Substitutions in a helical minibinder against methylated-DNA--protein-cysteine methyltransferase

The target is methylated-DNA--protein-cysteine methyltransferase from Bacteroidales, possibly a single domain of it.

Target sequence: MSIFYYSSPVGILEIKSTESHITQLLFKESAKTSSENIPAVMKECIRQLDEYFSGNRKDFTLPLAPEGTTFQCSVWKALQTIPYGQTISYKELAERVEHPKACRAVGTANGRNPIVIIIPCHRVIAANGTLGGYAGGLDIKTILLKLEGIDRF

Starting binder sequence: MSVREMREKFRLFLRTLRRLLRRARRFLRAGDAESLRAVLESIIRHFRTFFERFQQFLREQRRRRQQ

This is the structural model for those sequences.
């Protein structure tokens, strides 16, 4: 397990990886000491994040291994189908995971996303056009959506 | 890439730099050395990324003038 503290324009992100897969990307208030010998997958993750925040990358091509229940993993897989610069509602997300009556449970799983940004939970909004929630706070959600070209919400 | 697109990337670069500098100032005041190091490293990468993109843009513009 390797850990890297990535400073982004929206805050400190703690990245965790195995030798081959990204397992976590979470907001933190401050950085700690990063691992000395980070694996190639971590270096590639850092490079892709730099490209995303500079407006030069729309899609991530990283091997991901988020840990969760079968239901949680199905929600996180469905999130990865939401294109850059687009949003869907919690109801639409529930439909994509074939649990159309489980909007609350889908919303909870969305909020427990262990790999923020790369698994784009920020692209899910309430049906009435309001932001709903976000693990890093609504200010960060707004910044990410605006970076992706979404200005109305 | 067009001139308009480069201008938009420059505006994003400046906005990002402003956010990173604000965070650096906060961590400096708090005495949080590891967070300050992370922000300063990010500032360096952000400058390098933008400058490399800008040099690419200049090379593309030079080639178009030669046609």
């Amino acid at each position: 397990m390797s850990i890297f503290y990535y400073s982004s324009p929206v805050g400190i992100l703690e990245i965790k990886s195995t030798e081959s897969h990204i397992t976590q990307l979470l907001f933190k208030e401050s950085a700690k000491t990063s691992s000395e010998n980070i694996p190639a997958v971590m270096k590639e993750c850092i490079r892709q994040l730099d490209e995303y925040f500079s407006g030069n990358r729309k899609d991530f091509t990283l091997p991901l291994a988020p840990e969760g229940t079968t239901f949680q993993c199905s929600v996180w897989k469905a999130l990865q189908t939401i294109p850059y610069g687009q949003t869907i509602s919690y109801k639409e997300l529930a439909e994509r995971v074939e649990h159309p009556k489980a909007c609350r449970a889908v919303g909870t799983a969305n909020g427990r996303n262990p790999i923020v940004i790369i698994i784009p939970c920020h692209r899910v909004i309430a049906a009435n056009g309001t932001l709903g929630g976000y693990a890093g706070g609504l200010d960060i959600k707004t910044i990410l959506l605006k970076l992706e070209g979404i200005d109305r919400f | 890439m067009s001139v308009r697109e480069m201008r938009e990337k420059f505006r994003l670069f400046l906005r990002t730099l402003r956010r990173l500098l604000r965070r650096a100032r906060r961590f400096l005041r708090a005495g949080d050395a590891e967070s300050l190091r992370a922000v300063l490293e990010s500032i360096i990468r952000h400058f390098r990324t933008f400058f490399e993109r800008f040099q690419q843009f200049l090379r593309e513009q030079r080639r178009r003038r030669q046609q």

The structures and effects described here all come from computational prediction, and no binding was measured.

Binder Ala38 lies loosely against the target's Tyr5, Ser7, Ile12 and Ala31, while binder Leu58 makes no lasting contact. What follows from changing alanine 38 to glutamine and leucine 58 to isoleucine?

Prediction: The design ranks far lower, with no reliable bound arrangement. A long polar side chain may fit poorly at position 38, though the substitutions are not tested separately. The starting design remains the running best.

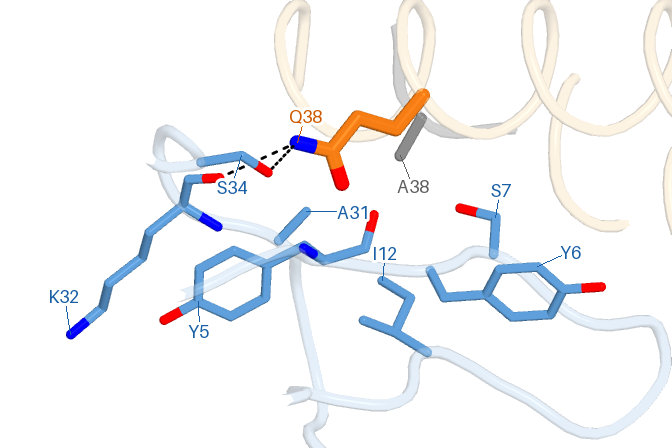
Alanine 38 to glutamine near Tyr5, Ser7, Ile12 and Ala31, with the old side chain gray, the new one orange and target residues blue. Only one of the repeated predictions is pictured each time, with dashes for its possible hydrogen bonds; some don't hold up in repeat predictions, and the text doesn't count them.

Binder Thr16 rests on target Pro9. How does threonine 16 to valine fare, together with alanine 38 to valine?

Prediction: The pair is computed to be strongly favorable, and both valines carry forward. Val16 stays on Pro9, and Val38 fits against the target's Tyr5, Tyr6, Ser7 and Ala31, although binder Arg23 loses a backbone hydrogen bond to target Val10. Valine plausibly fills spare room at 38 and suits the nonpolar proline ring better than threonine does.

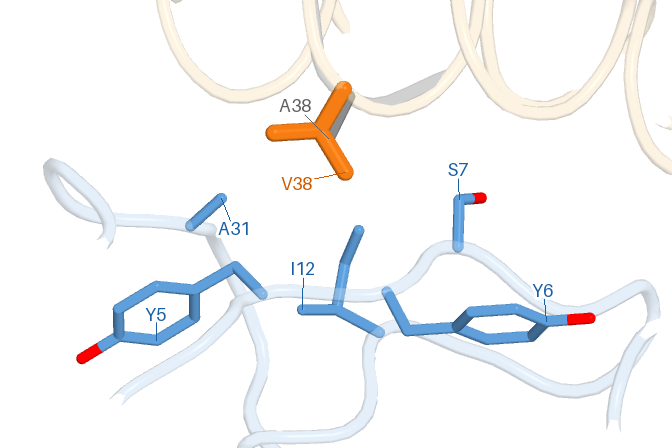
Alanine 38 to valine beside target Tyr5, Tyr6, Ser7 and Ala31.

Binder Val16 sits on target Pro9, and binder Ser35 hydrogen-bonds to the backbone of target Ala31. What if valine 16 goes to leucine and serine 35 to leucine?

Prediction: This is predicted to destabilize the complex greatly, and neither is kept. No dependable placement emerges. Leucine cannot make serine's side-chain hydrogen bond, and either larger residue might crowd the interface.

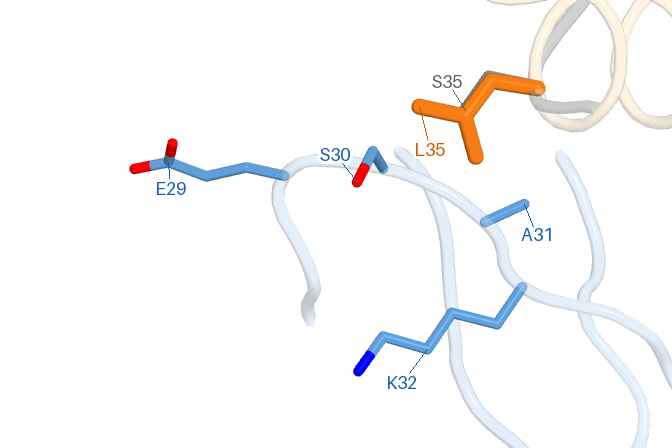
Serine 35 to leucine near target Ala31 and Lys32, with the variant laid onto the earlier design's pose.

Binder His46 has no consistent partner, and binder Thr49 grazes the target's Asp50, Ser54 and Asn56. What comes of histidine 46 to glutamine with threonine 49 to valine?

Prediction: The design ranks higher and becomes the running best. Gln46 hydrogen-bonds to the backbone of Asp50, while Val49 remains marginal. The flexible amide offers the visible explanation, but valine may contribute too.

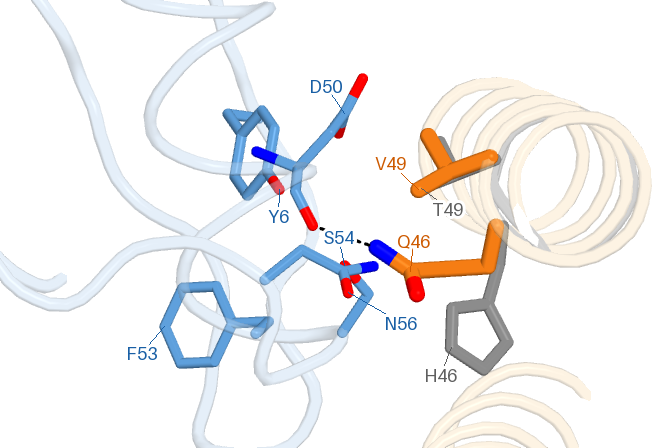
Histidine 46 to glutamine and threonine 49 to valine, near target Asp50, Ser54 and Asn56.

Binder Arg23 lies on target Gly11, and binder Val39 on target Ser7. What is the effect of arginine 23 to methionine and valine 39 to threonine?

Prediction: The pair is predicted to stabilize the complex, and both are retained. Met23 covers Pro9 as well as Gly11, and Thr39 adds a hydrogen bond to Ser7, though binder Val38 eases off the target's Tyr5, Tyr6 and Ser7. Each new residue seems matched to its partner, nonpolar chain to proline and hydroxyl to serine.

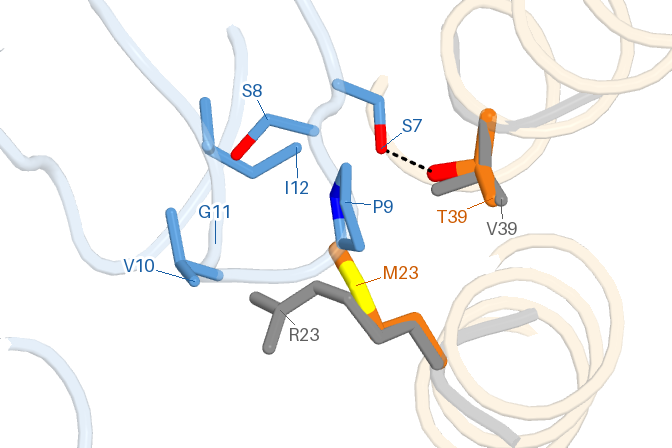
Arginine 23 to methionine and valine 39 to threonine, beside target Ser7, Pro9 and Gly11.

Binder Leu12 touches target Ser54, and binder Glu34 touches target Ala31 and Lys32. How do leucine 12 to phenylalanine and glutamate 34 to arginine compare?

Prediction: The ranking is about level, so the running best stands. Phe12 spreads over the target's Phe53, Ser54, Gly55 and Leu147, and Arg34 adds a hydrogen bond to target Thr33. These extra contacts bring no evident advantage.

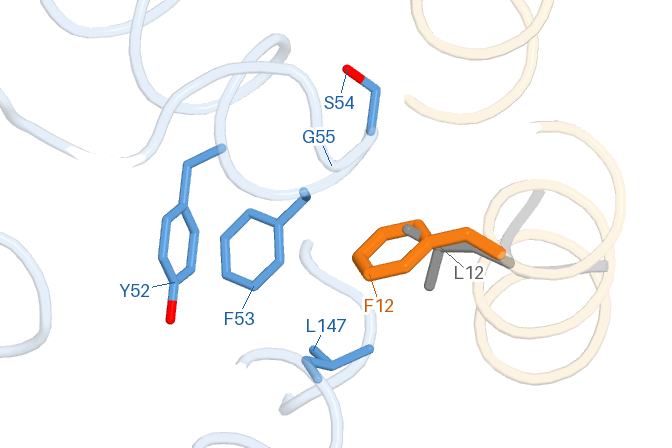
Leucine 12 to phenylalanine among target Phe53, Ser54, Gly55 and Leu147.

Binder Arg45 lies against target Ile46 and forms a salt bridge with target Asp50. With Leu12 still on target Ser54, what happens on changing leucine 12 to alanine and arginine 45 to histidine?

Prediction: The result is computed to be strongly unfavorable, and both are discarded. Ala12 loses touch with the target, and His45 meets Asp50 without a salt bridge. Shorter reach at either site, or histidine's usual lack of charge, could account for it.

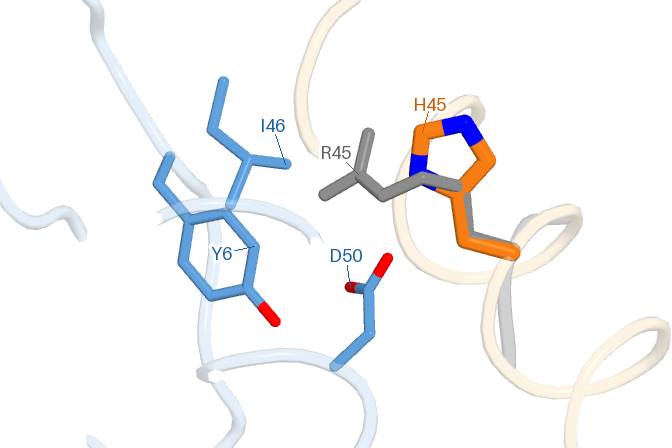
Arginine 45 to histidine near target Ile46 and Asp50.

Binder Lys9 hydrogen-bonds to target Asn56 and the backbone of target Gly55, while Glu34 rests on target Ala31 and Lys32. What about lysine 9 to methionine with glutamate 34 to aspartate?

Prediction: Modelled stability is essentially unchanged, and neither is adopted. Met9 gives up the hydrogen bonds, while Asp34 keeps the same neighbors. Those bonds appear dispensable, perhaps because water competes for them.

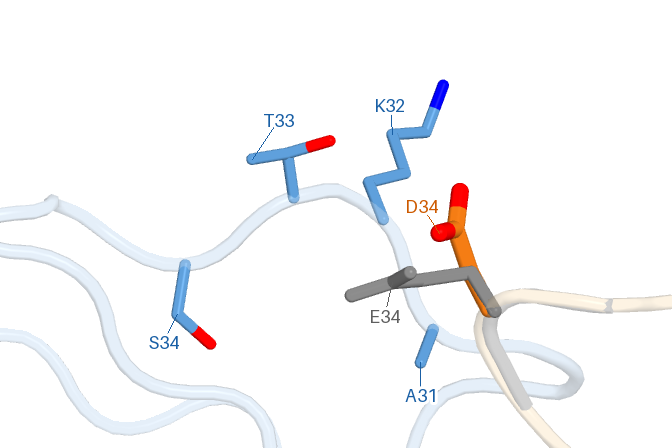
Glutamate 34 to aspartate beside target Ala31 and Lys32.

Binder Met23 covers target Pro9 and Gly11, and binder Ser42 touches target Ser7 and hydrogen-bonds to its backbone. What results from methionine 23 to lysine and serine 42 to isoleucine?

Prediction: The design ranks far below the running best and is set aside. The binder sits differently, with Lys23 only skimming target Gly11 and Glu29, and Ile42 touching Ser7 without the hydrogen bond. Lost proline packing and a bulkier, nonpolar residue at 42 are both plausible causes.

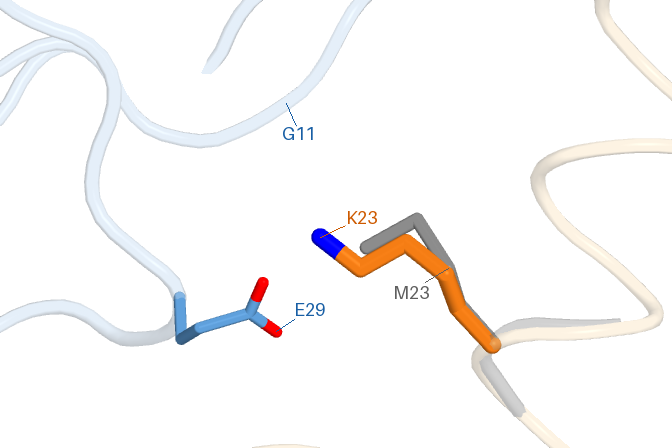
Methionine 23 to lysine near target Gly11 and Glu29, with the old binder laid onto the new pose.

Starting again from Met23 on target Pro9 and Gly11, and Ser35 bonded to target Ala31, what do methionine 23 to tyrosine and serine 35 to phenylalanine do?

Prediction: They are predicted to destabilize the complex and are dropped. Tyr23 hydrogen-bonds to the backbones of Pro9 and Gly11, and Phe35 trades the Ala31 bond for contact with target Ile12. Meanwhile binder Leu20 leaves Pro9 and binder Phe27 leaves Ile12, suggesting that the rings disturb existing packing.

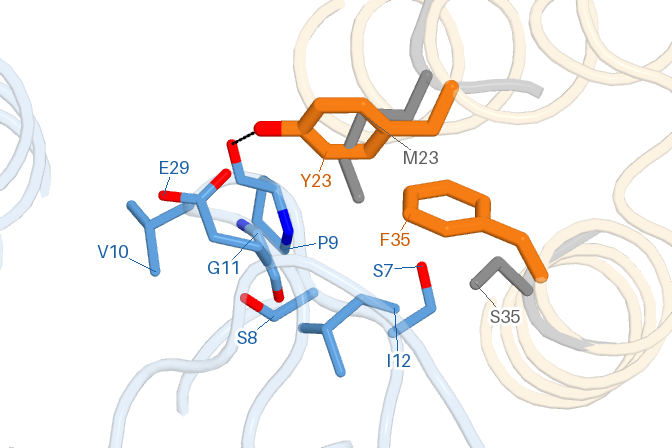
Methionine 23 to tyrosine and serine 35 to phenylalanine, near target Pro9, Gly11 and Ile12.

Binder Val16 contacts target Pro9, and binder Val49 brushes target Asp50, Ser54 and Asn56. Where does valine 16 to alanine with valine 49 to threonine rank?

Prediction: It ranks lower, and both valines stay. Ala16 still reaches Pro9 and Thr49 remains peripheral, while binder Leu12 slips off Ser54. The contacts explain little, though less nonpolar surface may matter.

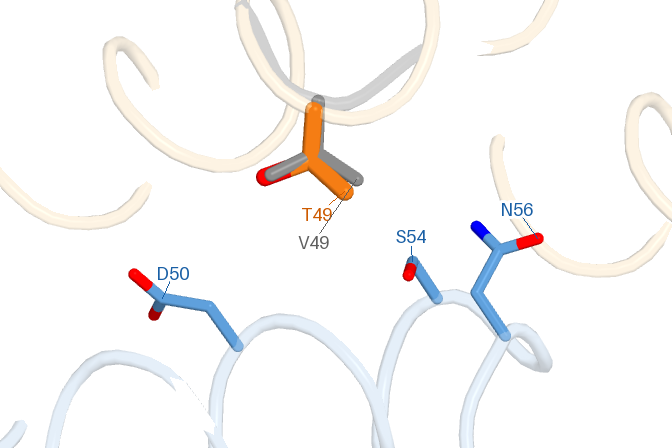
Valine 49 to threonine near target Asp50, Ser54 and Asn56.

Binder Val38 now rests on target Ala31, with Val16 on target Pro9. What if valine 16 to alanine is paired with valine 38 to glutamate?

Prediction: This pair is computed to be unfavorable and is not kept. Ala16 hardly reaches Pro9, and Glu38 lies along the target's Phe4 through Ser7 without a salt bridge. Sheltering an unpaired charge may be costly, as may shrinking position 16.

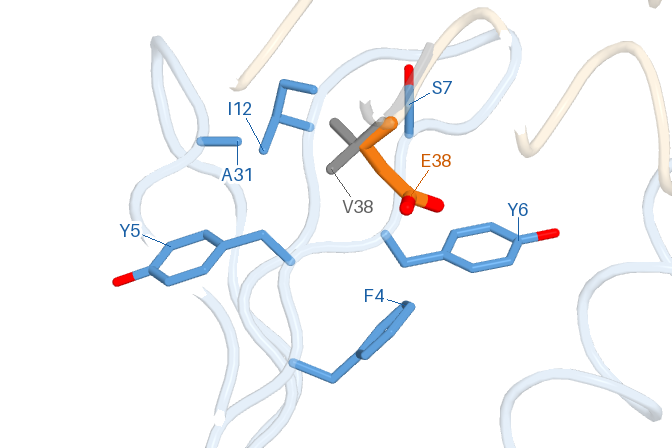
Valine 38 to glutamate beside target Phe4, Tyr5, Tyr6 and Ser7.

With binder Leu12 on target Ser54 and Val16 on target Pro9, how do leucine 12 to tyrosine and valine 16 to phenylalanine fare?

Prediction: The running best ranks higher and stays. Tyr12 moves to target Leu147, and Phe16 reaches the target's Pro9, Phe53, Ile143 and Leu147. Binder Arg45 loses target Ile46, so the neighboring rings may be nudging the binder out of place.

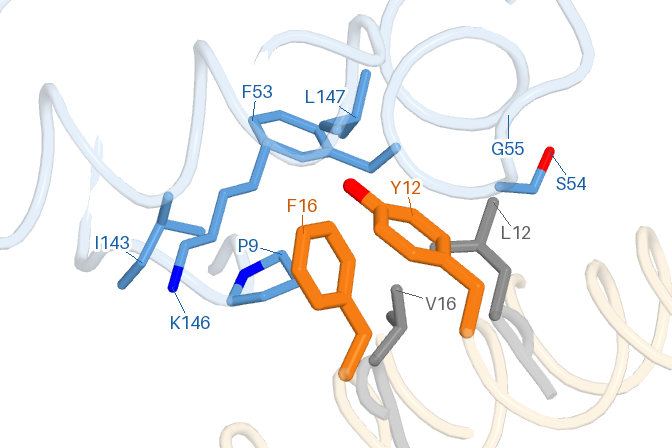
Leucine 12 to tyrosine and valine 16 to phenylalanine, near target Pro9, Phe53, Ile143 and Leu147.

Binder Gln46 bonds to the backbone of target Asp50, and Leu12 touches target Ser54. What follows from leucine 12 to tyrosine with glutamine 46 to lysine?

Prediction: The complex is predicted to be destabilized, and neither carries forward. Tyr12 hydrogen-bonds to the backbone of target Tyr52, while Lys46 bonds to target Tyr6 and forms a salt bridge with Asp50. These gains do not explain the outcome, though binder Arg45 again loses Ile46 and may compete with the lysine for Asp50.

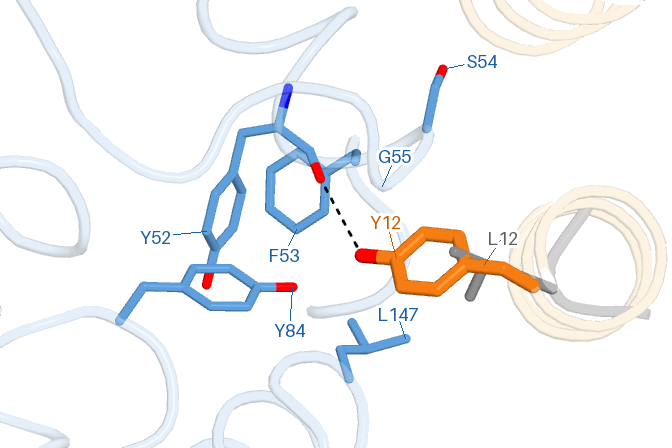
Leucine 12 to tyrosine among target Tyr52, Phe53, Ser54 and Leu147.

Binder Val16 meets target Pro9, and Glu34 meets target Ala31 and Lys32. What is the effect of valine 16 to isoleucine and glutamate 34 to aspartate?

Prediction: The design ranks about the same, leaving the running best in place. Both residues keep their partners, although binder Leu12 comes off Ser54. Isoleucine probably fits because it branches near the backbone as valine does.

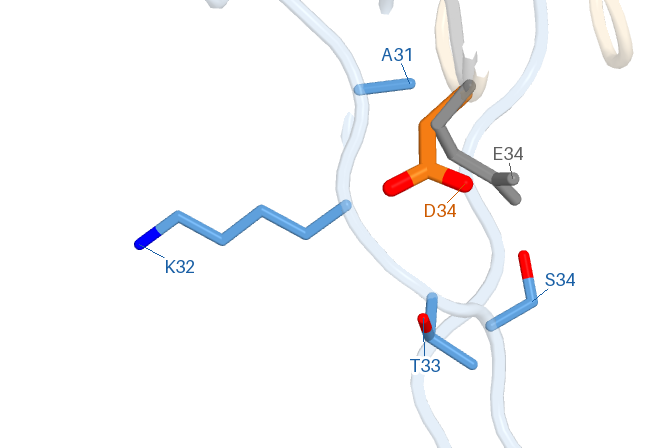
Glutamate 34 to aspartate near target Ala31, Lys32 and Thr33.

Binder Phe27 lies on target Ile12, and Ser42 bonds to the backbone of target Ser7. What comes of phenylalanine 27 to histidine and serine 42 to arginine?

Prediction: The pair is computed to be highly unfavorable and is rejected. His27 scarcely contacts Ile12. Arg42 gives up the Ser7 bond for a hydrogen bond to target Tyr6 and a salt bridge with target Asp50. The new polar contacts apparently cannot offset lost nonpolar packing or added bulk.

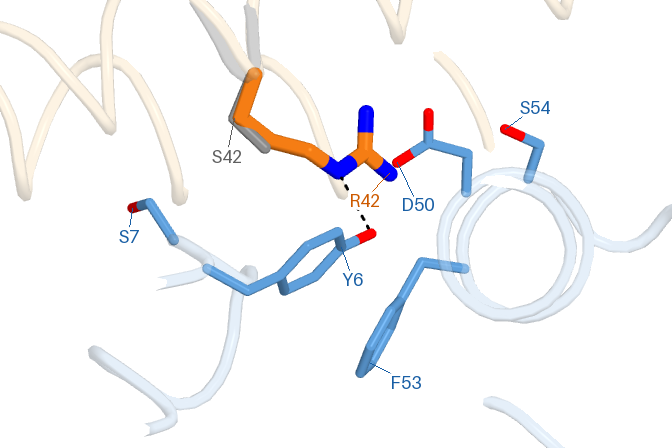
Serine 42 to arginine beside target Tyr6, Ser7 and Asp50.

The best design overall carries Val16, Met23, Val38, Thr39, Gln46 and Val49. It ranks far above the start, with a confidently predicted interface.

Final binder sequence: MSVREMREKFRLFLRVLRRLLRMARRFLRAGDAESLRVTLESIIRQFRVFFERFQQFLREQRRRRQQ

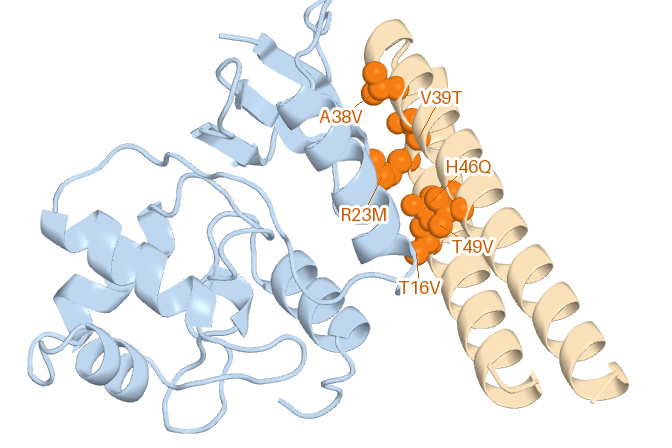
The final complex, with the target pale blue, the binder pale orange and side chains that differ from the start as orange spheres.

The predictions favor a nonpolar cover over the target's Pro9, Gly11 and Ile12, supplied by binder Val16 (or isoleucine), Leu20, Met23 and Phe27, along with a compact valine at 38 near target Ala31. They favor small hydroxyl side chains at binder positions 35, 39 and 42, bonding to target Ala31 and Ser7. Around target Asp50, they favor arginine at 45 for the salt bridge and glutamine at 46 for the backbone. Binder position 12 appears to accept leucine or phenylalanine, and positions 9 and 34 seem tolerant.

Because substitutions came in pairs, individual effects remain inferences. The patterns to avoid are bulk at binder positions 35 and 42, long polar residues at 38, alanine or tyrosine at 12, and alanine, leucine or phenylalanine at 16. Extra salt bridges to target Asp50 appear only in designs that rank lower, so more contacts alone are no sign of stronger predicted binding.